Shaping an antibody against a cold-shock protein

The target was a cold-shock protein from Pseudomonadota, one of a family of small proteins that bind single-stranded nucleic acids. Its site spanned an aromatic sheet surface, a short helix and the neighboring loops.

Target sequence: MSTGIVKWFNSTKGYGFIQPDDGSADVFLHISAVERAGMSNIGEGKKVSFDVERGRTGKTAAVNLTAL

Starting antibody variable domains: VH: QVQLVQSGGEVKKPGASVKVSCKASGYSFSIRNISWVRQAPGQGLEWMGWIYRTIRATNYEQKFQGRVTMTTDTSTGTAYMELRSLTSDDTAVYYCARFPFPYDSPSDDPENYVWGQGTTVTVSS VL: DIQLTQSPDSLAVSLGERATINCKSSQSVTDSPEDYSDIAWYQQKPGQPPKLLIYWISDRFSGVPDRFSGSGSGTDFTLTISSLQAEDVAVYYCQQVGIGTTTFGGGTKVDIK

The predicted pose of the binder on its target:
């Protein structure tokens, strides 16, 4: 479980990035993770907790998203 | 046994608008987004856009920008697609559907990749 | 612009023989560094909605017969029907599925020779 702040999110393109609090590399955030979390909004500066998972694409992405 | 059930066919005059509904029936808690696709008689499939139900984010295909509005009613689980300023070129069958977008789990409920039965919209003067 | 080019436009194959349908995709210039391109395949019969056959290039959807298979990489993808059956007469569409966009190929009509 990691924490961070949404760096940016583009709802039309359906993705954005989280900047982890520990200073590690930005984490890809897909709109499906936001929707699965039941969130009605997301954007720059939103504080979140998340896990990092490698998907079928070979790319890592945020999962188990929760607003803080 | 999830199905997407669409509203009935409509006949419209040029310049009018049409609003098609799409509702999940059965067990469908995992359905998160709906896409809309149309098919003119004898033609191929044309993607119109998608909407995510909870965040209400939309992405409209460039051709339909300014003419289409996609919405949801989260209390009933119903998605809507409204197309304005109709012409005869808009005569088509309109489908709602779930597609295998990235970051969907392939081991999730296979019913998540479903199509509605289609709604025929005829635009004639 | 994302484009899908299917070939051939139509195809006649004898019962029990192999049918091969090709789909070539382009990459959108608007895609960001998270570019991701995948292919789904659909079967459509007259008066019916499309029916998903293959997703994620090669994964067969539930209930789809073994004779249907998908393959490909890069920009070149193929749907194969290893032994054509009478019920396989239909139009087949490929779909490029990206992170936030999608498009369909023009379709391939498959008939029995």
């Amino acid at each position: 479980m990691s924490t961070g702040i949404v760096k940016w999110f583009n709802s039309t393109k359906g993705y954005g990035f989280i900047q982890p609090d520990d200073g590690s590399a930005d984490v890809f955030l897909h709109i499906s993770a936001v929707e699965r979390a039941g969130m009605s909004n997301i954007g720059e500066g939103k504080k979140v907790s998340f896990d990092v998972e490698r998907g079928r694409t070979g790319k890592t992405a945020a999962v188990n998203l929760t607003a803080l | 046994q999830v199905q997407l059930v669409q509203s009935g066919g409509e006949v419209k005059k040029p310049g009018a608008s049409v609003k098609v509904s799409c509702k999940a029936s059965g067990y469908s808690f995992s359905i998160r987004n709906i896409s809309w696709v149309r098919q003119a008689p004898g033609q191929g499939l044309e993607w119109m856009g998608w909407i995510y139900r909870t965040i209400r984010a939309t992405n409209y295909e460039q051709k339909f920008q300014g003419r289409v509005t996609m919405t949801t009613d989260t209390s009933t689980g119903t998605a809507y697609m409204e197309l304005r300023s109709l012409t005869s070129d808009d005569t088509a069958v309109y489908y709602c559907a779930r597609f295998p977008f990235p970051y969907d789990s392939p081991s999730d409920d296979p019913e998540n990749y479903v199509w509605g039965q289609g709604t025929t919209v005829t635009v004639s003067s | 612009d994302i484009q899908l080019t299917q070939s051939p436009d139509s195809l006649a194959v004898s019962l029990g023989e192999r049918a091969t349908i090709n789909c070539k995709s382009s990459q959108s210039v608007t895609d960001s560094p998270e570019d991701y391109s995948d292919i789904a395949w659909y079967q459509q019969k007259p008066g019916q909605p499309p029916k998903l056959l293959i997703y994620w290039i090669s994964d067969r959807f539930s209930g789809v017969p073994d004779r249907f298979s998908g393959s490909g990489s890069g920009t070149d993808f193929t749907l194969t029907i290893s032994s054509l059956q009478a019920e396989d007469v239909a139009v087949y569409y490929c779909q490029q599925v990206g992170i936030g966009t999608t498009t369909f190929g023009g379709g391939t009509k498959v008939d029995i020779k």

Numbering ran sequentially along each chain, without an antibody scheme. The heavy chain initially gripped the target's helix at I31 and E35, the light chain met target R56, and both reached the sheet at F28 and H30. All structures and effects on binding were computed, and none was tested by experiment.

The first trial changed heavy-chain I to T at position 55 and Y to S at position 103, plus light-chain Y to H at position 36. The isoleucine had touched target I31, and the tyrosines target F28, H30, A61 and T57. The variant scored far below the start. No reliable pose emerged, perhaps because so much packing surface was removed together.

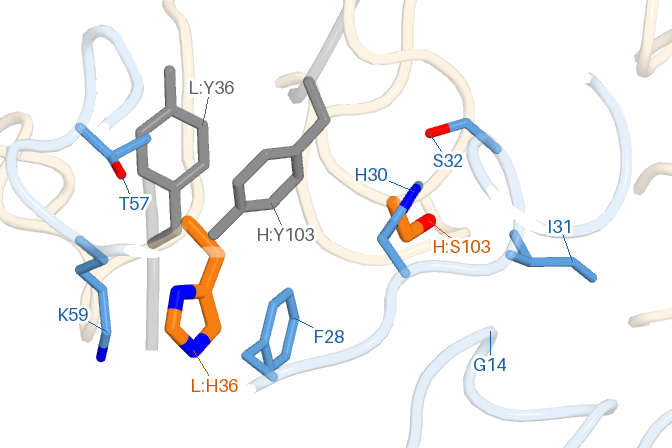
Heavy-chain Y to S at 103 and light-chain Y to H at 36 are overlaid near target F28, H30 and T57, with old side chains gray, new ones orange and the target blue. Only one of the repeated predictions is pictured each time, with dashes for its possible hydrogen bonds; a bond that most other predictions lack is treated as absent in the text.

Next came heavy-chain R to L at position 53 and I to T at position 55. Both old residues made backbone hydrogen bonds to target E35, and I55 lay against target I31. The pair was predicted to diminish binding greatly. The backbone bonds survived and threonine added another bond to E35, but heavy-chain positions 50 and 55 lost I31, suggesting that this nonpolar packing mattered more.

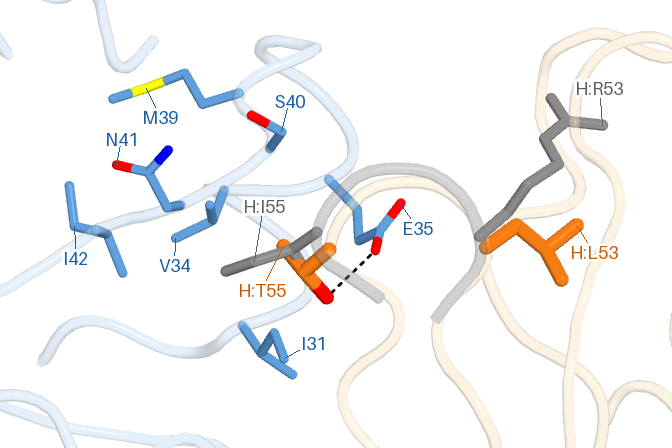
Heavy-chain R to L at 53 and I to T at 55 appear near target I31 and E35.

The third trial changed heavy-chain S to G at position 30 and T to V at position 54, with light-chain D to T at position 59. Only T54 had been firmly engaged, at target E35 and G38. The prediction was essentially unchanged. Valine kept the backbone bond to E35 and packed against it, apparently making up for the missing hydroxyl. The start remained the running best.

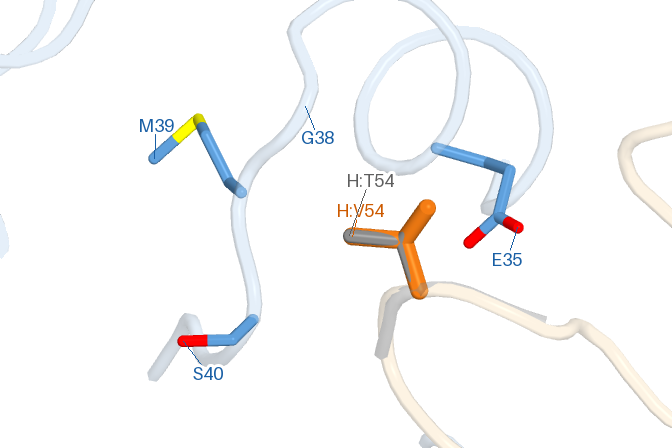
Heavy-chain T to V at 54 sits beside target E35 and G38.

Heavy-chain T to D at position 54 altered the same E35 contact, alongside light-chain S to T at position 58, which had no steady partner. This came out far behind in the prediction, with no dependable pose. Aspartate beside the target's glutamate plausibly caused repulsion.

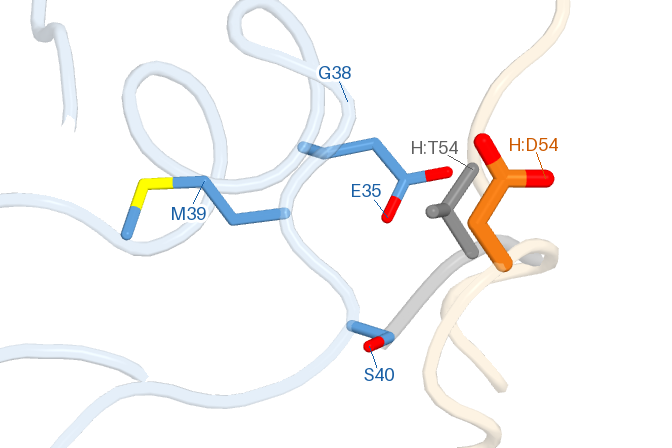
Heavy-chain T to D at 54 is overlaid near target E35 and G38.

The fifth trial paired heavy-chain T to I at position 58 with light-chain G to N at position 100. The originals had only grazed target T12 and K13, respectively. It scored far below the running best. Asparagine bonded to the K13 backbone while heavy-chain A57 lost target S11, an exchange that hardly explained so large a drop.

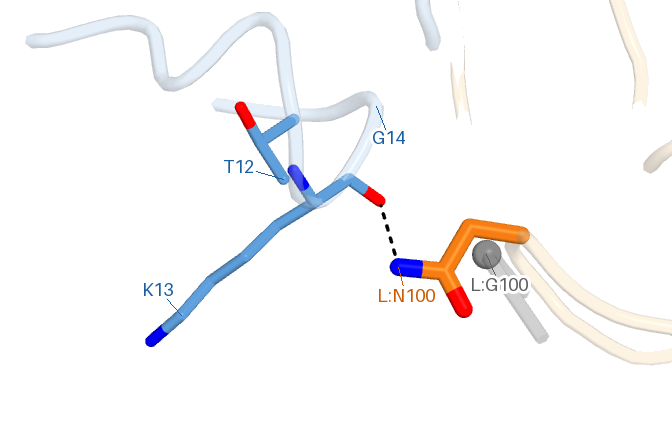
Light-chain G to N at 100 is shown with target T12, K13 and G14.

Heavy-chain T to V at position 58, near target T12, then accompanied light-chain D to S at position 38, which had formed a salt bridge with target R56. The design scored about level and was not kept. That bridge vanished, but a new one between light-chain D31 and target K59 may have compensated.

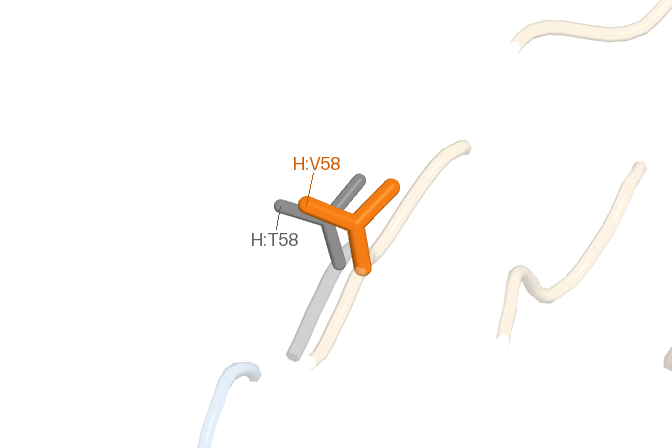
Heavy-chain T to V at 58 appears with no target residue nearby.

The seventh trial combined heavy-chain I to D at position 55, a contact for target I31 and E35, with light-chain S to R at the unengaged position 58. It came out behind in the prediction. The antibody adopted a different pose where neither new residue held the target, possibly because a charge suited the I31 patch poorly.

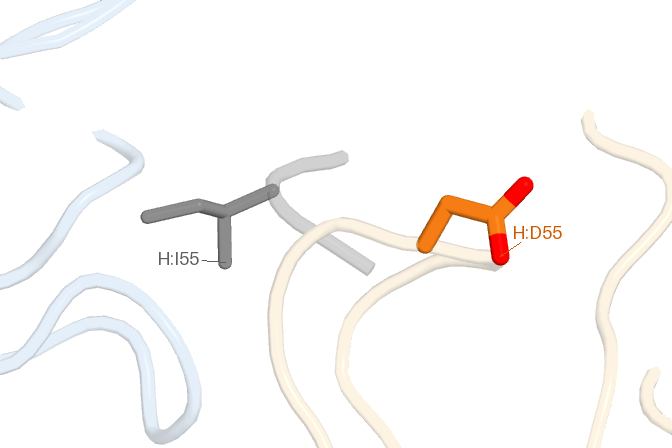
Heavy-chain I to D at 55 is overlaid, with no target residue drawn.

Heavy-chain N to D at position 59 was tried with light-chain D to N at position 38. The former had bonded to the target's T12 backbone, the latter to target R56. Predicted binding was sharply diminished, and no pose was trustworthy. Since serine had been tolerated at light-chain 38, suspicion fell on aspartate, which cannot donate a hydrogen bond as asparagine does.

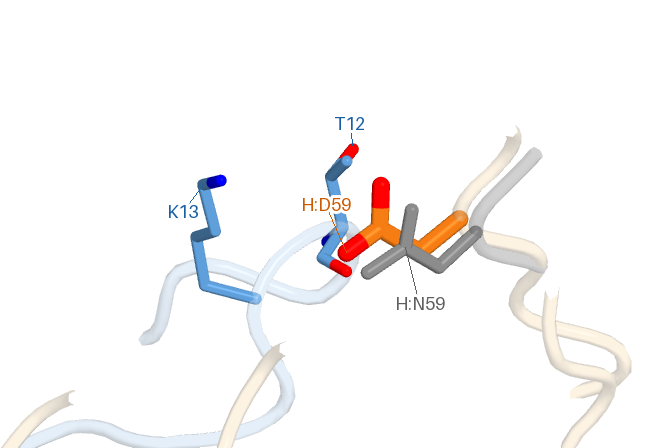
Heavy-chain N to D at 59 lies near target T12 and K13.

The ninth trial changed heavy-chain T to M at position 54, bonded to target E35, and light-chain W to Q at position 56, resting on target R56. It scored below the running best. Methionine packed without the E35 hydrogen bonds, and glutamine traded ring packing for a backbone bond to R56. Either loss could have been responsible.

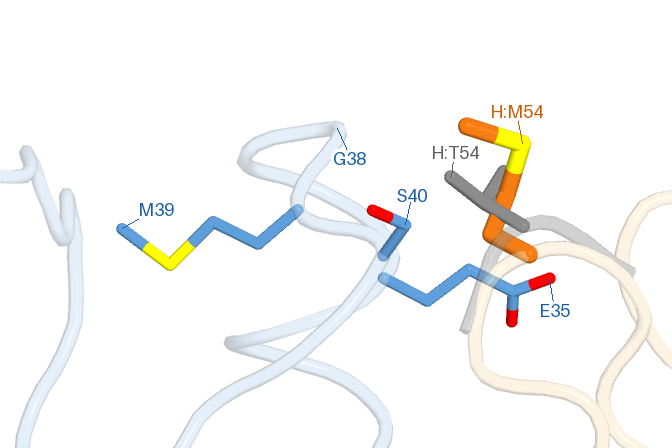
Heavy-chain T to M at 54 is drawn with target E35 and G38.

Then came heavy-chain Y to F at position 103, which had covered target F28, H30 and A61, and light-chain S to F at position 32, which had no lasting contact. Together they were predicted to boost binding and became the running best. F103 lay against target G55, K59, T60 and A61, while F32 reached target Y15, F17 and F28. Fuller burial of the aromatic surface probably helped, though neither change was tested alone.

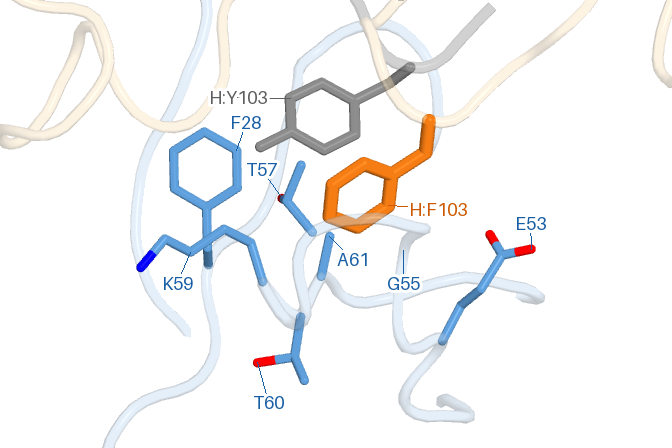
Heavy-chain Y to F at 103 appears among target F28, K59 and A61.

On that background, heavy-chain F to Q at position 101 joined light-chain I to L at position 99. F101 had touched target H30 and S32, and I99 target Y15, F28 and H30. The variant scored below the running best. Glutamine made no steady contact, and leucine kept its packing but lost the backbone bond to H30, pointing to a looser hold on that histidine.

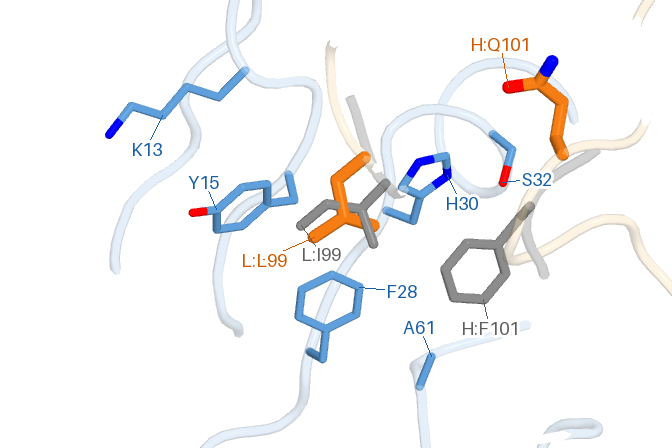
Heavy-chain F to Q at 101 and light-chain I to L at 99 appear near target F28 and H30.

The twelfth trial changed heavy-chain T to A at position 58, which brushed target T12, and F to Y at position 103, which lay around target K59 and A61. It fell far behind in the prediction and gave no credible pose. The restored hydroxyl may have fitted the new packing badly, but alanine could also have contributed.

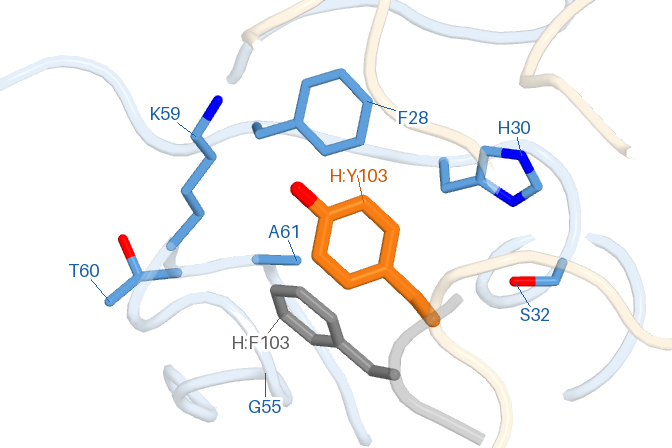
Heavy-chain F to Y at 103 is shown with target F28, K59 and A61.

Heavy-chain P to E at position 106, previously without a partner, came with light-chain I to V at position 99, against target Y15, F28 and H30. This scored above the running best, and both changes were carried forward. Glutamate formed a salt bridge with target R36, while valine preserved the packing and the H30 backbone bond. The added charge pair was a plausible reason.

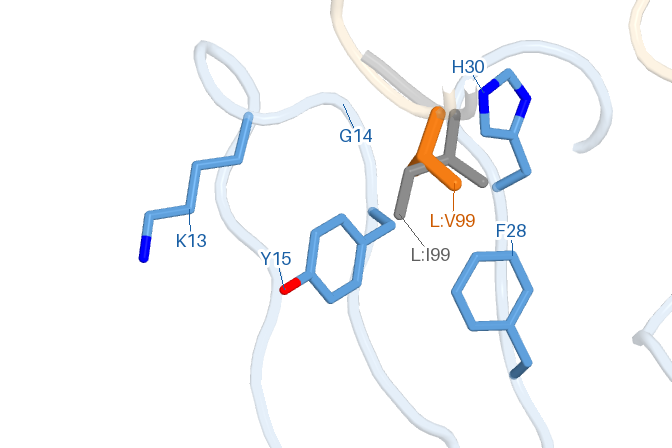
Light-chain I to V at 99 faces target Y15, F28 and H30.

The fourteenth trial introduced heavy-chain S to Y at position 105 and light-chain G to Y at position 100. Serine had skimmed target R36 and E53, and glycine target K13. The changes were predicted to diminish binding greatly. Y105 packed against target E53 and V63, and Y100 against K13, so the contacts offered no clear explanation.

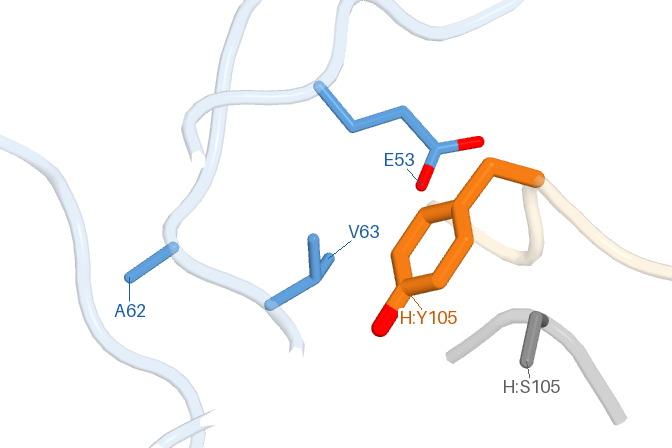
Heavy-chain S to Y at 105 is overlaid near target E53 and V63.

Those two changes were repeated with heavy-chain T to F at position 54, the neighbor of target E35 and G38. The design scored below the running best, though less severely. Phenylalanine kept the E35 backbone bond, and the pose shifted, bringing heavy-chain F103 onto target F28 and H30. That rearrangement may have softened the tyrosines' cost.

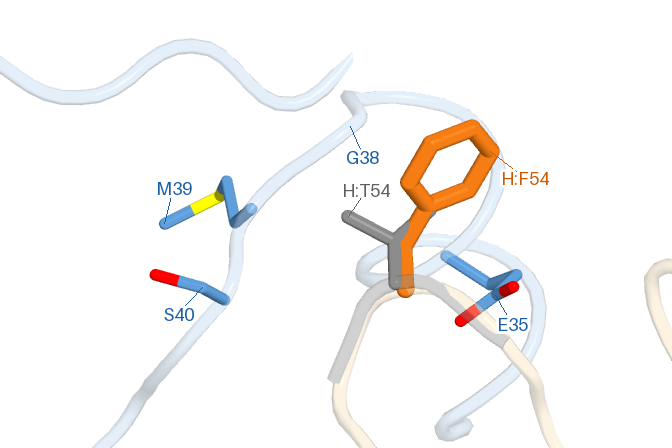
Heavy-chain T to F at 54 lies beside target E35 and G38.

Heavy-chain S to L at position 105, a marginal contact, was next paired with light-chain Y to R at position 36, which had engaged target F28, K59 and T60. The prediction put it far behind. In a shifted pose, leucine met target E53 and A61, while arginine scarcely reached K59. Replacing a ring with a positive charge near lysine was probably unfavorable.

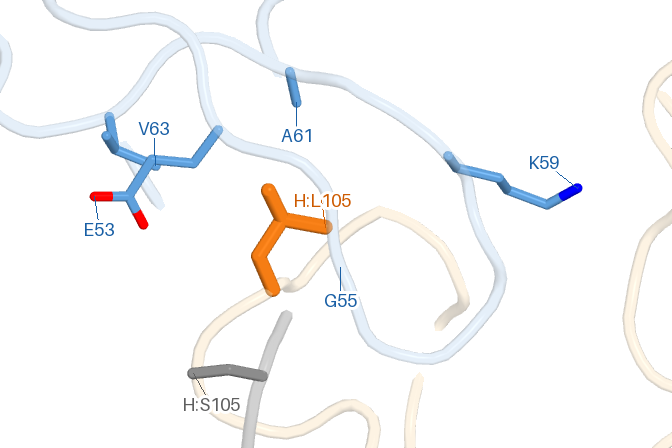
Heavy-chain S to L at 105 is overlaid near target E53 and A61.

The seventeenth trial changed heavy-chain Y to E at position 52, plus light-chain D to E at position 59 and V to A at position 99. Y52 had covered target I31, S32 and E35, D59 by now bridged to target R56, and V99 lay on the aromatic sheet. It scored far below the running best, without a reliable pose. Lost packing and an acid near E35 were likely causes.

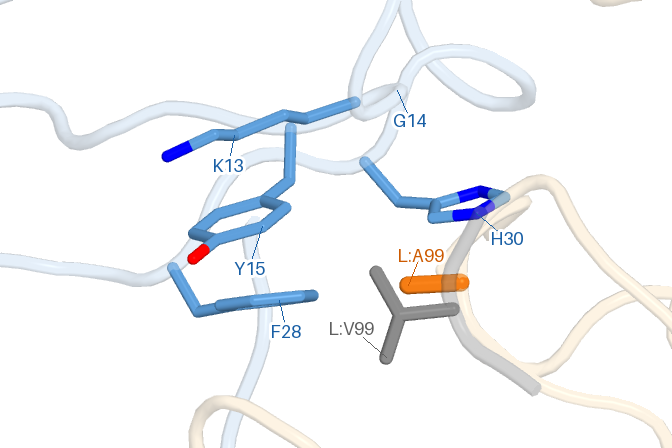
Light-chain V to A at 99 is overlaid near target Y15, F28 and H30.

Another trial changed heavy-chain R to I at position 53 and F to N at position 101, with light-chain F to A at position 61. R53 had grazed target E35, F101 had touched target F28 and H30, and F61 had no steady contact. This came out ahead in the prediction and was kept. I53 made a backbone bond to E35, and N101 both packed against and hydrogen-bonded to H30, while heavy-chain F103 gained F28 and H30. Asparagine may have placed its amide better than the longer glutamine, although the three contributions were not separated.

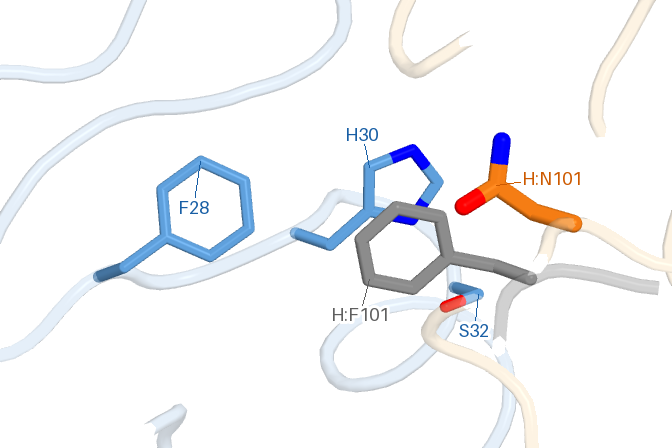
Heavy-chain F to N at 101 appears with target F28, H30 and S32.

That design was the overall best and scored far above the start. It carried heavy-chain I53, N101, F103 and E106, and light-chain F32, A61 and V99.

Final sequence: VH: QVQLVQSGGEVKKPGASVKVSCKASGYSFSIRNISWVRQAPGQGLEWMGWIYITIRATNYEQKFQGRVTMTTDTSTGTAYMELRSLTSDDTAVYYCARFPNPFDSESDDPENYVWGQGTTVTVSS VL: DIQLTQSPDSLAVSLGERATINCKSSQSVTDFPEDYSDIAWYQQKPGQPPKLLIYWISDRASGVPDRFSGSGSGTDFTLTISSLQAEDVAVYYCQQVGVGTTTFGGGTKVDIK

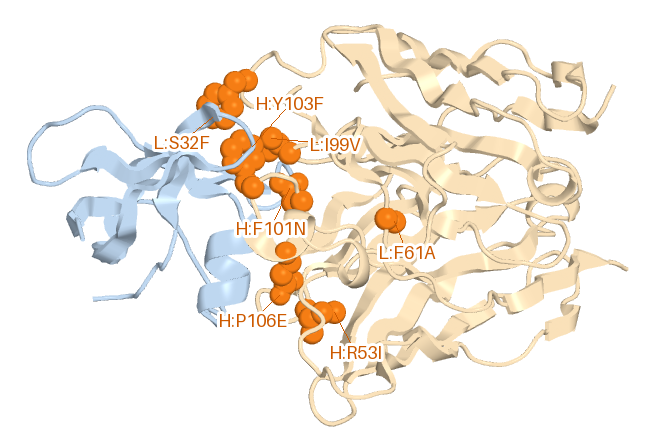
The whole complex shows the target in pale blue, the antibody in pale orange and the changed side chains as orange spheres.

The predictions favored nonpolar cover over target Y15, F28 and H30, supplied by phenylalanines at heavy-chain 103 and light-chain 32 and a beta-branched residue at light-chain 99. Hydrogen bonds to H30 came from that residue and heavy-chain N101. At the helix, the favored arrangement had heavy-chain Y52 and I55 against target I31, with backbone bonds from heavy-chain 53 to 55 holding target E35. Around the rim, heavy-chain D104 and E106 paired with target R36, light-chain W56 and D59 held target R56, and heavy-chain N59 bonded to target T12.

The predictions disfavored acids at heavy-chain 52, 54, 55 and 59, loss of light-chain Y36, and larger residues at heavy-chain 105 or light-chain 100. Because these changes always came in combinations, each warning remained an inference.